Reading a minibinder interface on an ABC transporter substrate-binding protein

The target, an ABC transporter substrate-binding protein from Actinomycetes, has this sequence: MAVVVPLQGSEAIYGQSGVLCSRLACEEINDAGGVLAQPVKLRLVDGGAGPDRVASEVERLITGGQVDAVVGWHLSTVRQQLAPRTRGRIPYVYTALYEGGESTPGVFAIGETPQIQLRPALWWMAEELGVRRWFVVGNDYVWPRRSTALVERFLQERDDIQIVGVQFVELGTSDFDAVLRSIEKSAC

The starting design is a 67-residue minibinder: MEILFILLLGDQPIVFAHRDDDGRVVLFATVSVDGRFDIREFTLDELLERYPDTQVGRFLRAFDEHR

Predicted structure:
């Protein structure tokens, strides 16, 4: 089994917990007789590398017959590159929180999605705090874009909460002054 | 004039910011509690301490400096 967790990058602080939890689950499964009467073995893959690099490494393991499944906790950009490489070959379980909408056959996205968190938060803030006007700032990739689209769909259910502006920025952006000016203009 | 935003910078945390009746910025961020997502209130300093050198942290520092 390939275990894909970030060993570098901004999410690397969680990678060691992912390794330890995977090893514990593996031990528990093997103590119960394994899968199809065979022991589960783990192969670690650094999910914090570039998305194409991660996908190519896992594909190499699949093609070499070295892994029978993928379990991953990593960014959605990695999932988007990796999912096509596993399609029709081996199961791929994606465990991180994500934007929803993963439909590649053989991919099982089990993490919570923005609709589980965003709708209750927006409803609560409108009802309890009176907050009804929002500006969305997100990175320019699938997760923030789909999450924003989902919020806009939720808001069709009512007419008293609105997204007054949206700005997407490149992953790794360090200068937010222009974004903050856009937020201030929209507050009028 | 209220400054109200949702941050989707990186996969986590999702941050909601609003301005209360006294003009103070109040922050809410997603956390994982017992394998579930929850939303909890944080001070700016608490979020900066928890997420140093992140896009969320850089945004929040810039936001604080605009005030």
């Amino acid at each position: 089994m390939a275990v894909v967790v970030p060993l570098q990058g901004s999410e690397a602080i969680y990678g060691q917990s992912g390794v330890l939890c995977s090893r514990l689950a593996c031990e528990e499964i093997n103590d119960a007789g394994g899968v199809l009467a065979q022991p589960v073995k783990l192969r670690l893959v650094d999910g914090g590398a570039g998305p194409d690099r991660v996908a190519s490494e896992v594909e190499r393991l699949i093609t070499g017959g070295q892994v029978d499944a993928v379990v991953g906790w990593h960014l959605s950009t990695v999932r988007q590159q990796l999912a096509p490489r596993t399609r029709g070959r081996i199961p791929y379980v994606y465990t991180a929180l994500y934007e929803g909408g993963e439909s590649t056959p053989g991919v099982f996205a089990i993490g919570e999605t923005p609709q589980i968190q965003l709708r209750p938060a927006l409803w609560w803030m409108a009802e309890e705090l009176g907050v009804r006007r929002w500006f969305v700032v997100g990175n320019d990739y699938v997760w923030p874009r789909r999450s924003t689209a989902l919020v806009e769909r939720f808001l069709q259910e009512r007419d008293d909460i609105q997204i007054v502006g949206v700005q997407f920025v490149e992953l790794g952006t360090s200068d937010f002054d222009a974004v903050l000016r856009s937020i201030e203009k929209s507050a009028c | 004039m209220e400054i109200l935003f949702i941050l989707l910078l990186g996969d986590q945390p999702i941050v909601f910011a609003h301005r209360d009746d006294d003009g103070r910025v109040v922050l809410f961020a997603t956390v994982s509690v017992d394998g579930r997502f929850d939303i909890r209130e944080f001070t700016l300093d608490e979020l900066l301490e928890r997420y140093p050198d992140t896009q969320v942290g850089r945004f929040l520092r810039a936001f604080d400096e605009h005030r």

The site centers on a target strand running through W134, F135, V136 and V137, with which the binder's first strand pairs through backbone hydrogen bonds. On one side, the binder's sheet meets target helix residues L118, A121, W124 and M125. On the other, its second helix meets the target's F176, L180 and I183. All structures and binding outcomes here come from computation, not measurement. Each variant is built on and compared with the reference, the best design so far.

The binder with M1I and L7K should bind less avidly than the reference. I1 adds contact with the target's V164, while in the first strand K7 trades leucine's contact with target V137 for W143 and P144. The binder repositions, and its L4 and I6 lose their backbone hydrogen bonds to target F135. A charge in this nonpolar strand may disturb the pairing, though the replacements are not separated.

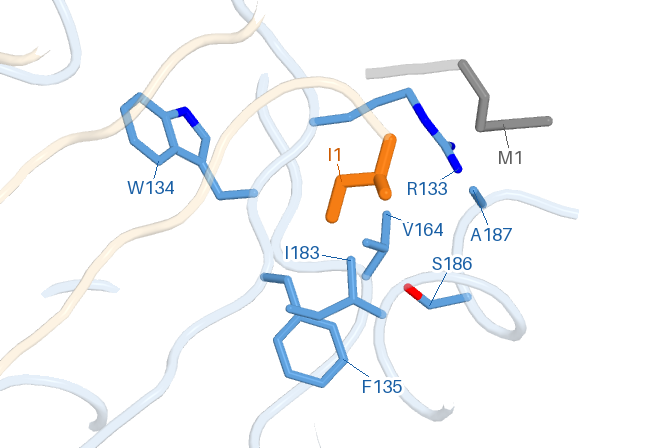
M1I near target V164 and A187, with the old binder overlaid on the new pose, the old side chain gray, the new orange and target residues blue. Dashes in these pictures mark polar contacts in a single prediction; the description keeps to bonds found in a majority of the models.

With L8F and F28Y, predicted binding improves. In the first strand, F8 keeps leucine's backbone bonds and its contacts with target V136 and P144, gives up W143, and reaches L118, S147 and T148. Y28, in the third strand, touches target W124, M125 and L129 just as phenylalanine does. A fuller pocket around the ring of F8 is a plausible explanation, but neither replacement is tested alone. Both enter the reference.

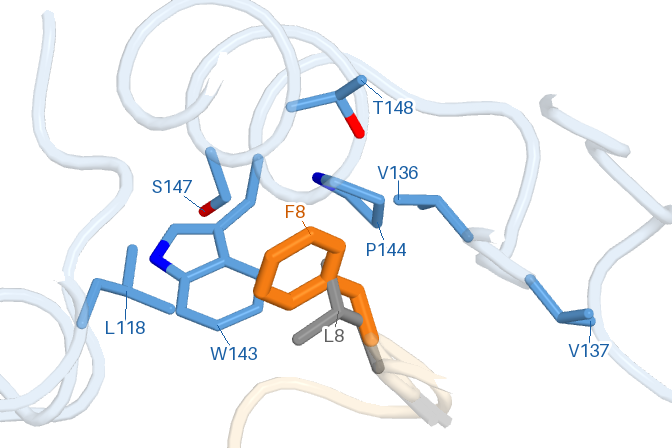
L8F among target L118, V136, P144, S147 and T148.

For the I39P variant, we'd expect weaker binding than the reference's. This fourth-strand position exchanges target A121 for W124, and the binder's D11 loses its hydrogen bond to target Y141. Proline lacks a backbone amide hydrogen and fits poorly within strands, so it may distort the sheet.

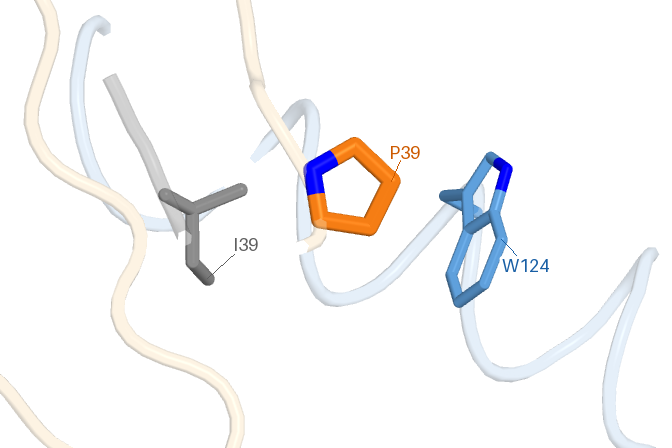
I39P beside target W124, with the old binder overlaid on the new pose.

Next comes F59A, which is predicted to bind far more weakly than the reference. From the second helix, F59 spans the target's V137, F176 and L180, whereas alanine reaches only F176. The binder's F5 also loses V137 and L180. This lone replacement suggests that the ring holds together a hydrophobic cluster that a methyl group cannot fill.

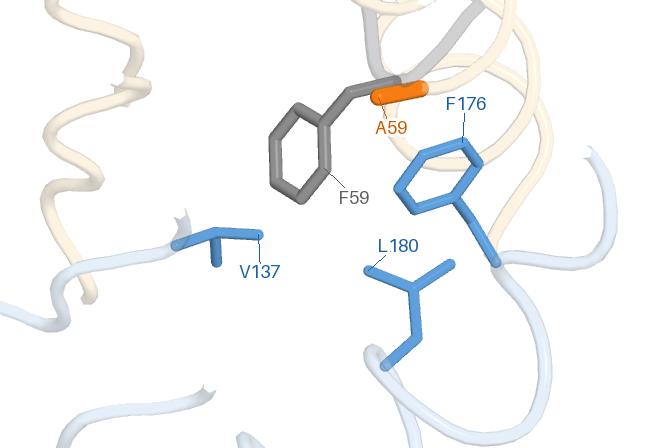
F59A with target V137, F176 and L180.

For F5L with I6R, the computed verdict is much worse. In the first strand, F5 contacts target F135, V137, L180 and I183, of which leucine keeps only V137. Arginine leaves isoleucine's partners, W134 and V136, for L118 and S147, and loses the backbone bond to F135 as the binder settles differently. Lost bulk and a charge on a greasy surface could each contribute.

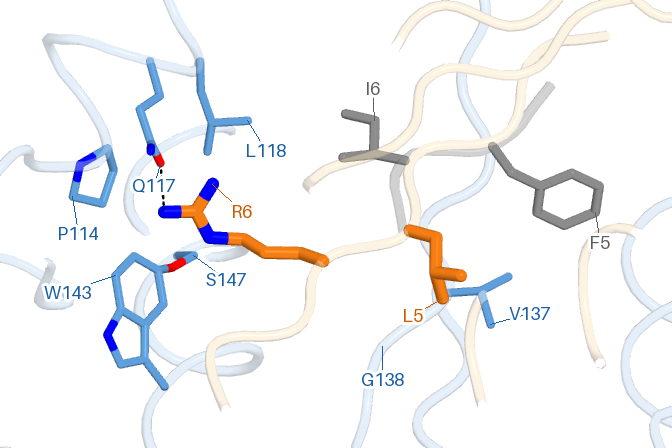
I6R and F5L near target L118, V137 and S147, with the old binder overlaid on the new pose.

A binder carrying I6Y, G10L and I14W should hold the target less tightly than the reference. Y6 only grazes the target strand and loses isoleucine's backbone bonds to F135 and V137. In the following loop, L10 loses glycine's backbone bond to target N139, while W14 retains P114 and L118, drops Q115 and adds Q117 and W143. The binder moves, perhaps because the extra bulk prevents close strand pairing.

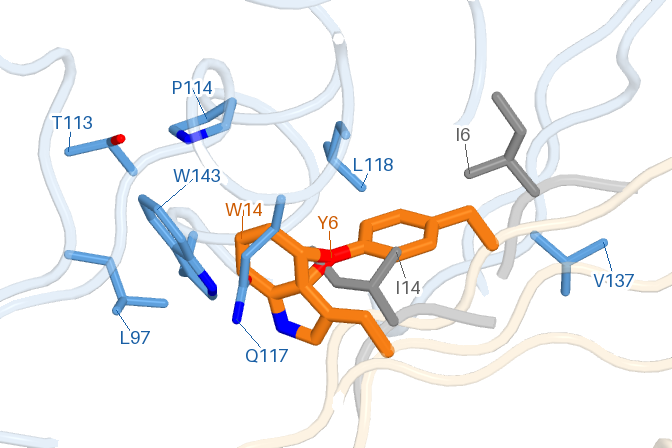
I6Y and I14W with target P114, Q117, L118, V137 and W143.

With L9K, R36K and Q55V, modelled binding suffers. Loop residue 9 abandons target V137, G138 and F176 for a hydrogen bond to target S10 and a salt bridge to target E11. K36, in the fourth strand, loses arginine's salt bridge to E112, and V55, in the second helix, cannot make glutamine's hydrogen bonds to N139 and T173. The binder sits differently, and its new polar contacts apparently do not repay the losses.

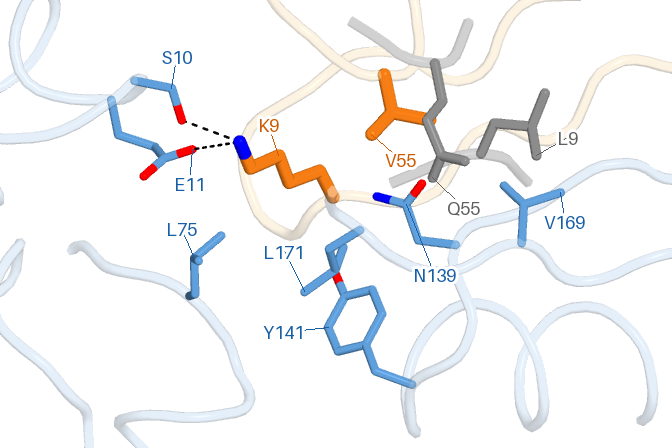
Q55V and L9K near target S10, E11, N139 and L171.

For F16K with A17K, we'd expect far weaker binding than the reference's. F16, in the second strand, nestles among target L118, A121, L122, M125 and W134, a patch that lysine merely skims. Position 17 goes from brushing W134 to having no stable target contact. Exchanging a ring for a charge in such oily surroundings is the likelier cause, though the two are not separated.

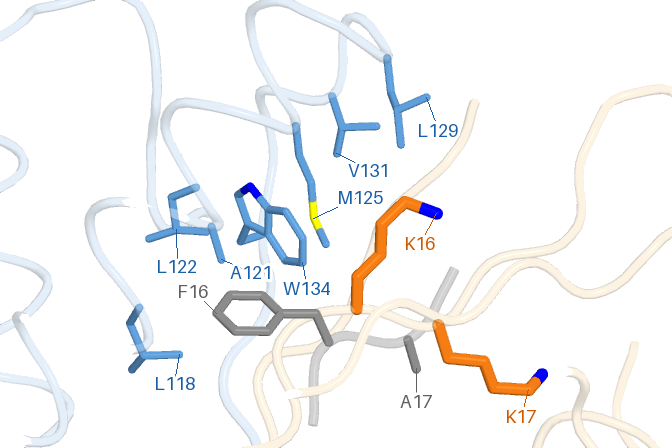
F16K and A17K by target L118, A121, M125 and W134.

The variant combining I6E, F16V and F37V is predicted to bind much more weakly than the reference. E6 loses target W134 and the backbone bond to V137, and V16 keeps only M125 and W134. In the fourth strand, F37 lies against target L97, E112, T113 and P114, with backbone bonds to E112 and Q117, whereas valine just contacts Q117. The binder is displaced, plausibly because several nonpolar anchors weaken together.

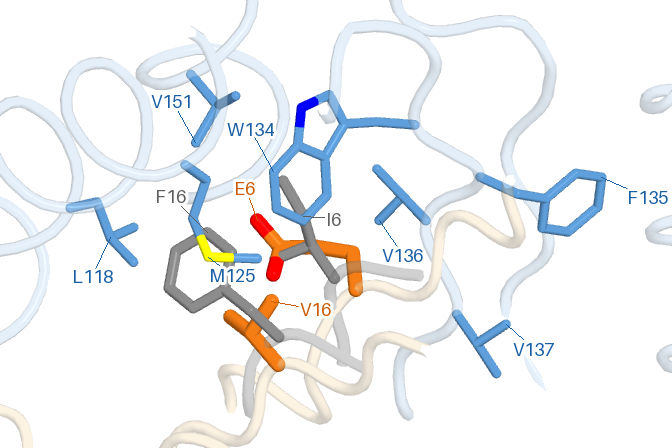
I6E and F16V with target M125, W134, F135 and V136.

For F16H with F37L, the prediction is also far worse. Histidine is a ring, but smaller and more polar than phenylalanine, and keeps only target M125 and W134. L37 meets target E112, I116 and Q117 but loses L97, P114 and the backbone bonds. Every replacement of F16 so far gives up L118 and A121, suggesting that a large nonpolar ring suits this patch, although each comes with other changes.

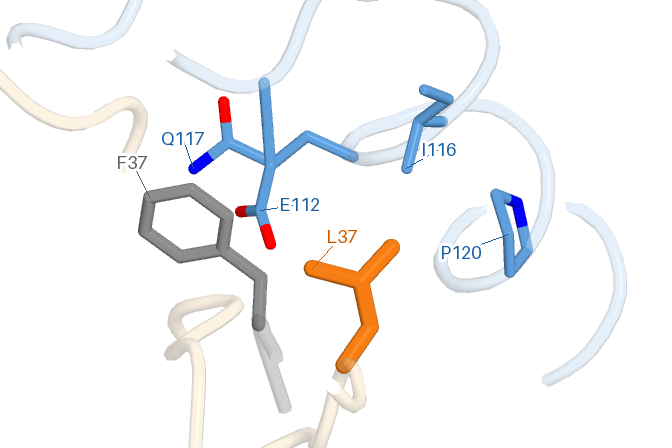
F37L near target E112, I116 and Q117, with the old binder overlaid on the new pose.

The binder with F37I and F63V should bind less avidly than the reference. I37 keeps target L97 and E112, including the backbone bond to E112, but loses T113, P114 and the bond to Q117. In the second helix, position 63 touches target L180 only lightly with either side chain. The reduced reach at 37 may matter, as may valine's poor fit to helices.

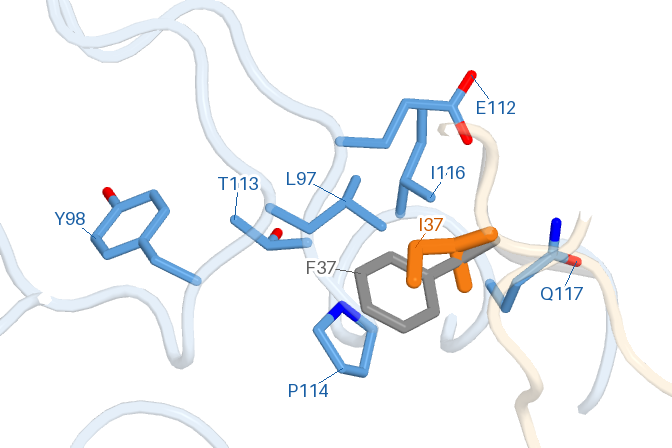
F37I with target L97, E112, P114 and Q117.

With A17E, computed binding improves. Alanine here in the second strand just brushes target W134, and glutamate just brushes W134 and M125. Elsewhere, the binder's I3 gains target R133, V164 and S186 and loses E184, while its F5 loses F135 and V137. These contacts do not explain the gain. A17E joins the reference.

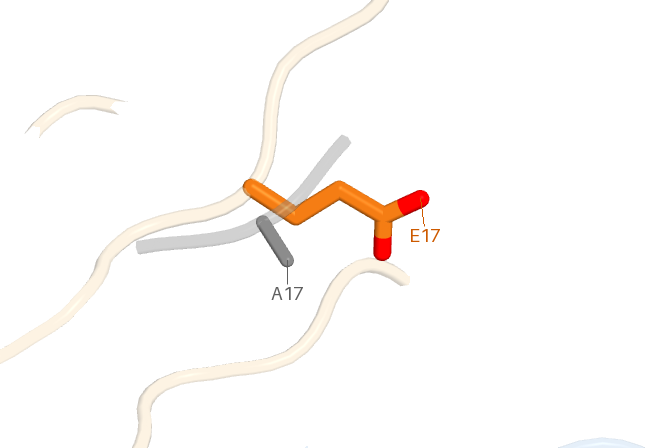
A17E, with no target residue near enough to be drawn.

For the G10F variant, we'd expect much weaker binding than the reference's. The loop keeps its backbone bond to target N139, and the ring adds contacts with the target's E11, Y14, L75 and L171, yet the binder's L9 loses V137 and F176. More contacts need not mean a better design. Glycine may allow a turn that bulky residues strain, which would also fit the variant containing G10L.

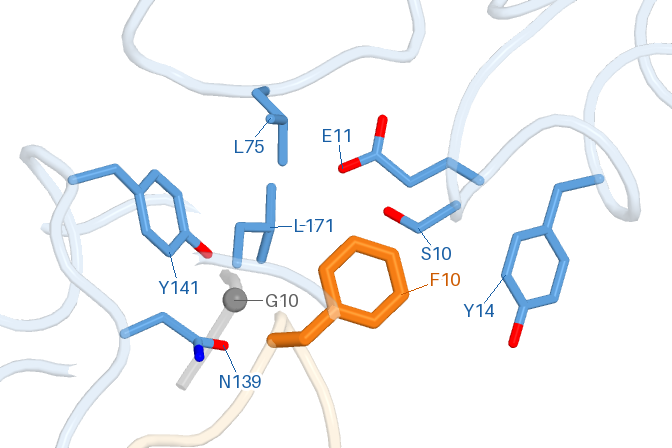
G10F among target E11, Y14, L75, N139 and L171.

Taking S32T, R58Q and F63M together gives a binder predicted to bind more weakly than the reference. Position 32, in the third strand, has no lasting target contact either way. In the second helix, Q58 only grazes target S174 and F176, against which arginine rests, and M63 keeps phenylalanine's contact with L180. The binder's Q55 also loses a hydrogen bond to target G172. A looser helix contact may be responsible, but no replacement is isolated.

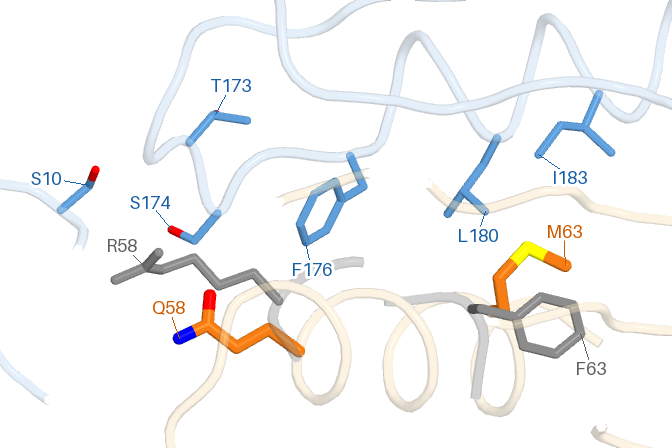
R58Q and F63M with target S174, F176 and L180.

For S32D, the prediction is about the same binding as the reference's. Neither serine nor aspartate makes steady contact with the target, which probably explains why the added charge is tolerated. The reference keeps serine.

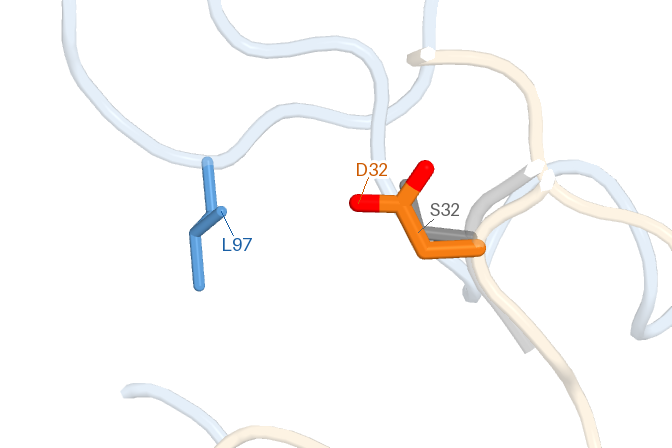
S32D with target L97.

The binder with Q12E, T30L and I39L should bind more avidly than the reference. Loop residue 12 loosens its contact with target L97. In the third strand, L30 reaches target Q117 and A121, where threonine has no steady partner. L39 trades Q117 for A121, W124 and M125. The leucines plausibly extend the nonpolar cover over this target helix, though credit belongs to the set, and all three are kept.

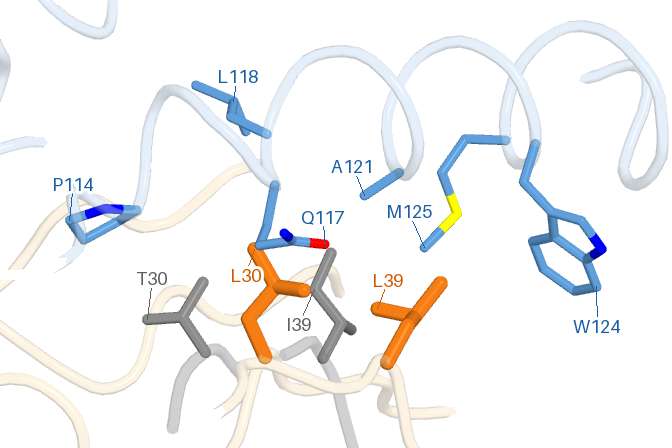
I39L and T30L against target Q117, A121, W124 and M125.

This variant is the best overall. It carries L8F, Q12E, A17E, F28Y, T30L and I39L, has a confidently modelled interface, and is predicted to bind far better than the starting design.

Its sequence is: MEILFILFLGDEPIVFEHRDDDGRVVLYALVSVDGRFDLREFTLDELLERYPDTQVGRFLRAFDEHR

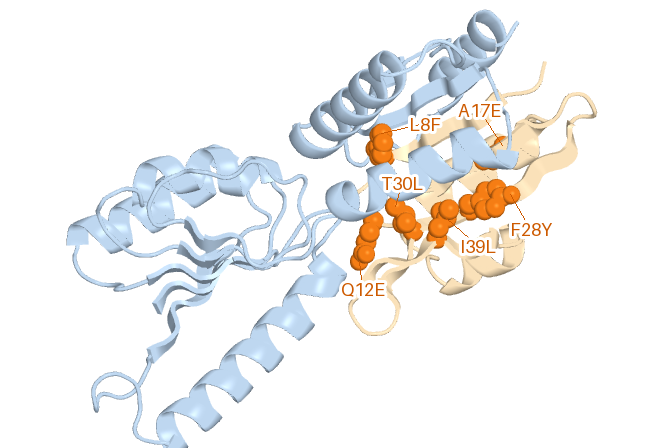
The whole final complex, with the target pale blue, the binder pale orange and side chains that differ from the start as orange spheres.

The predictions favor a binder whose first strand pairs with the target from R133 to N139 and carries nonpolar side chains at positions 4 through 8, with phenylalanine at 5 and 8 and isoleucine at 6. Against the target helix bearing Q117, A121 and M125, they favor phenylalanine at binder positions 16 and 37, tyrosine at 28 and leucine at 30 and 39, although these preferences largely rest on combined replacements. Single replacements give firmer support for the binder's F59 against target F176 and L180, for G10 in the loop, and for E17, whose benefit is unexplained. The best design also keeps Q55 for hydrogen bonds to the target's G172 and T173.

The predictions argue against charges at binder positions 6, 7, 9 and 16, smaller side chains in place of the anchoring rings, bulk at 10 and proline at 39. Charge appears better tolerated where the binder has little or no contact with the target, as at 17 and 32.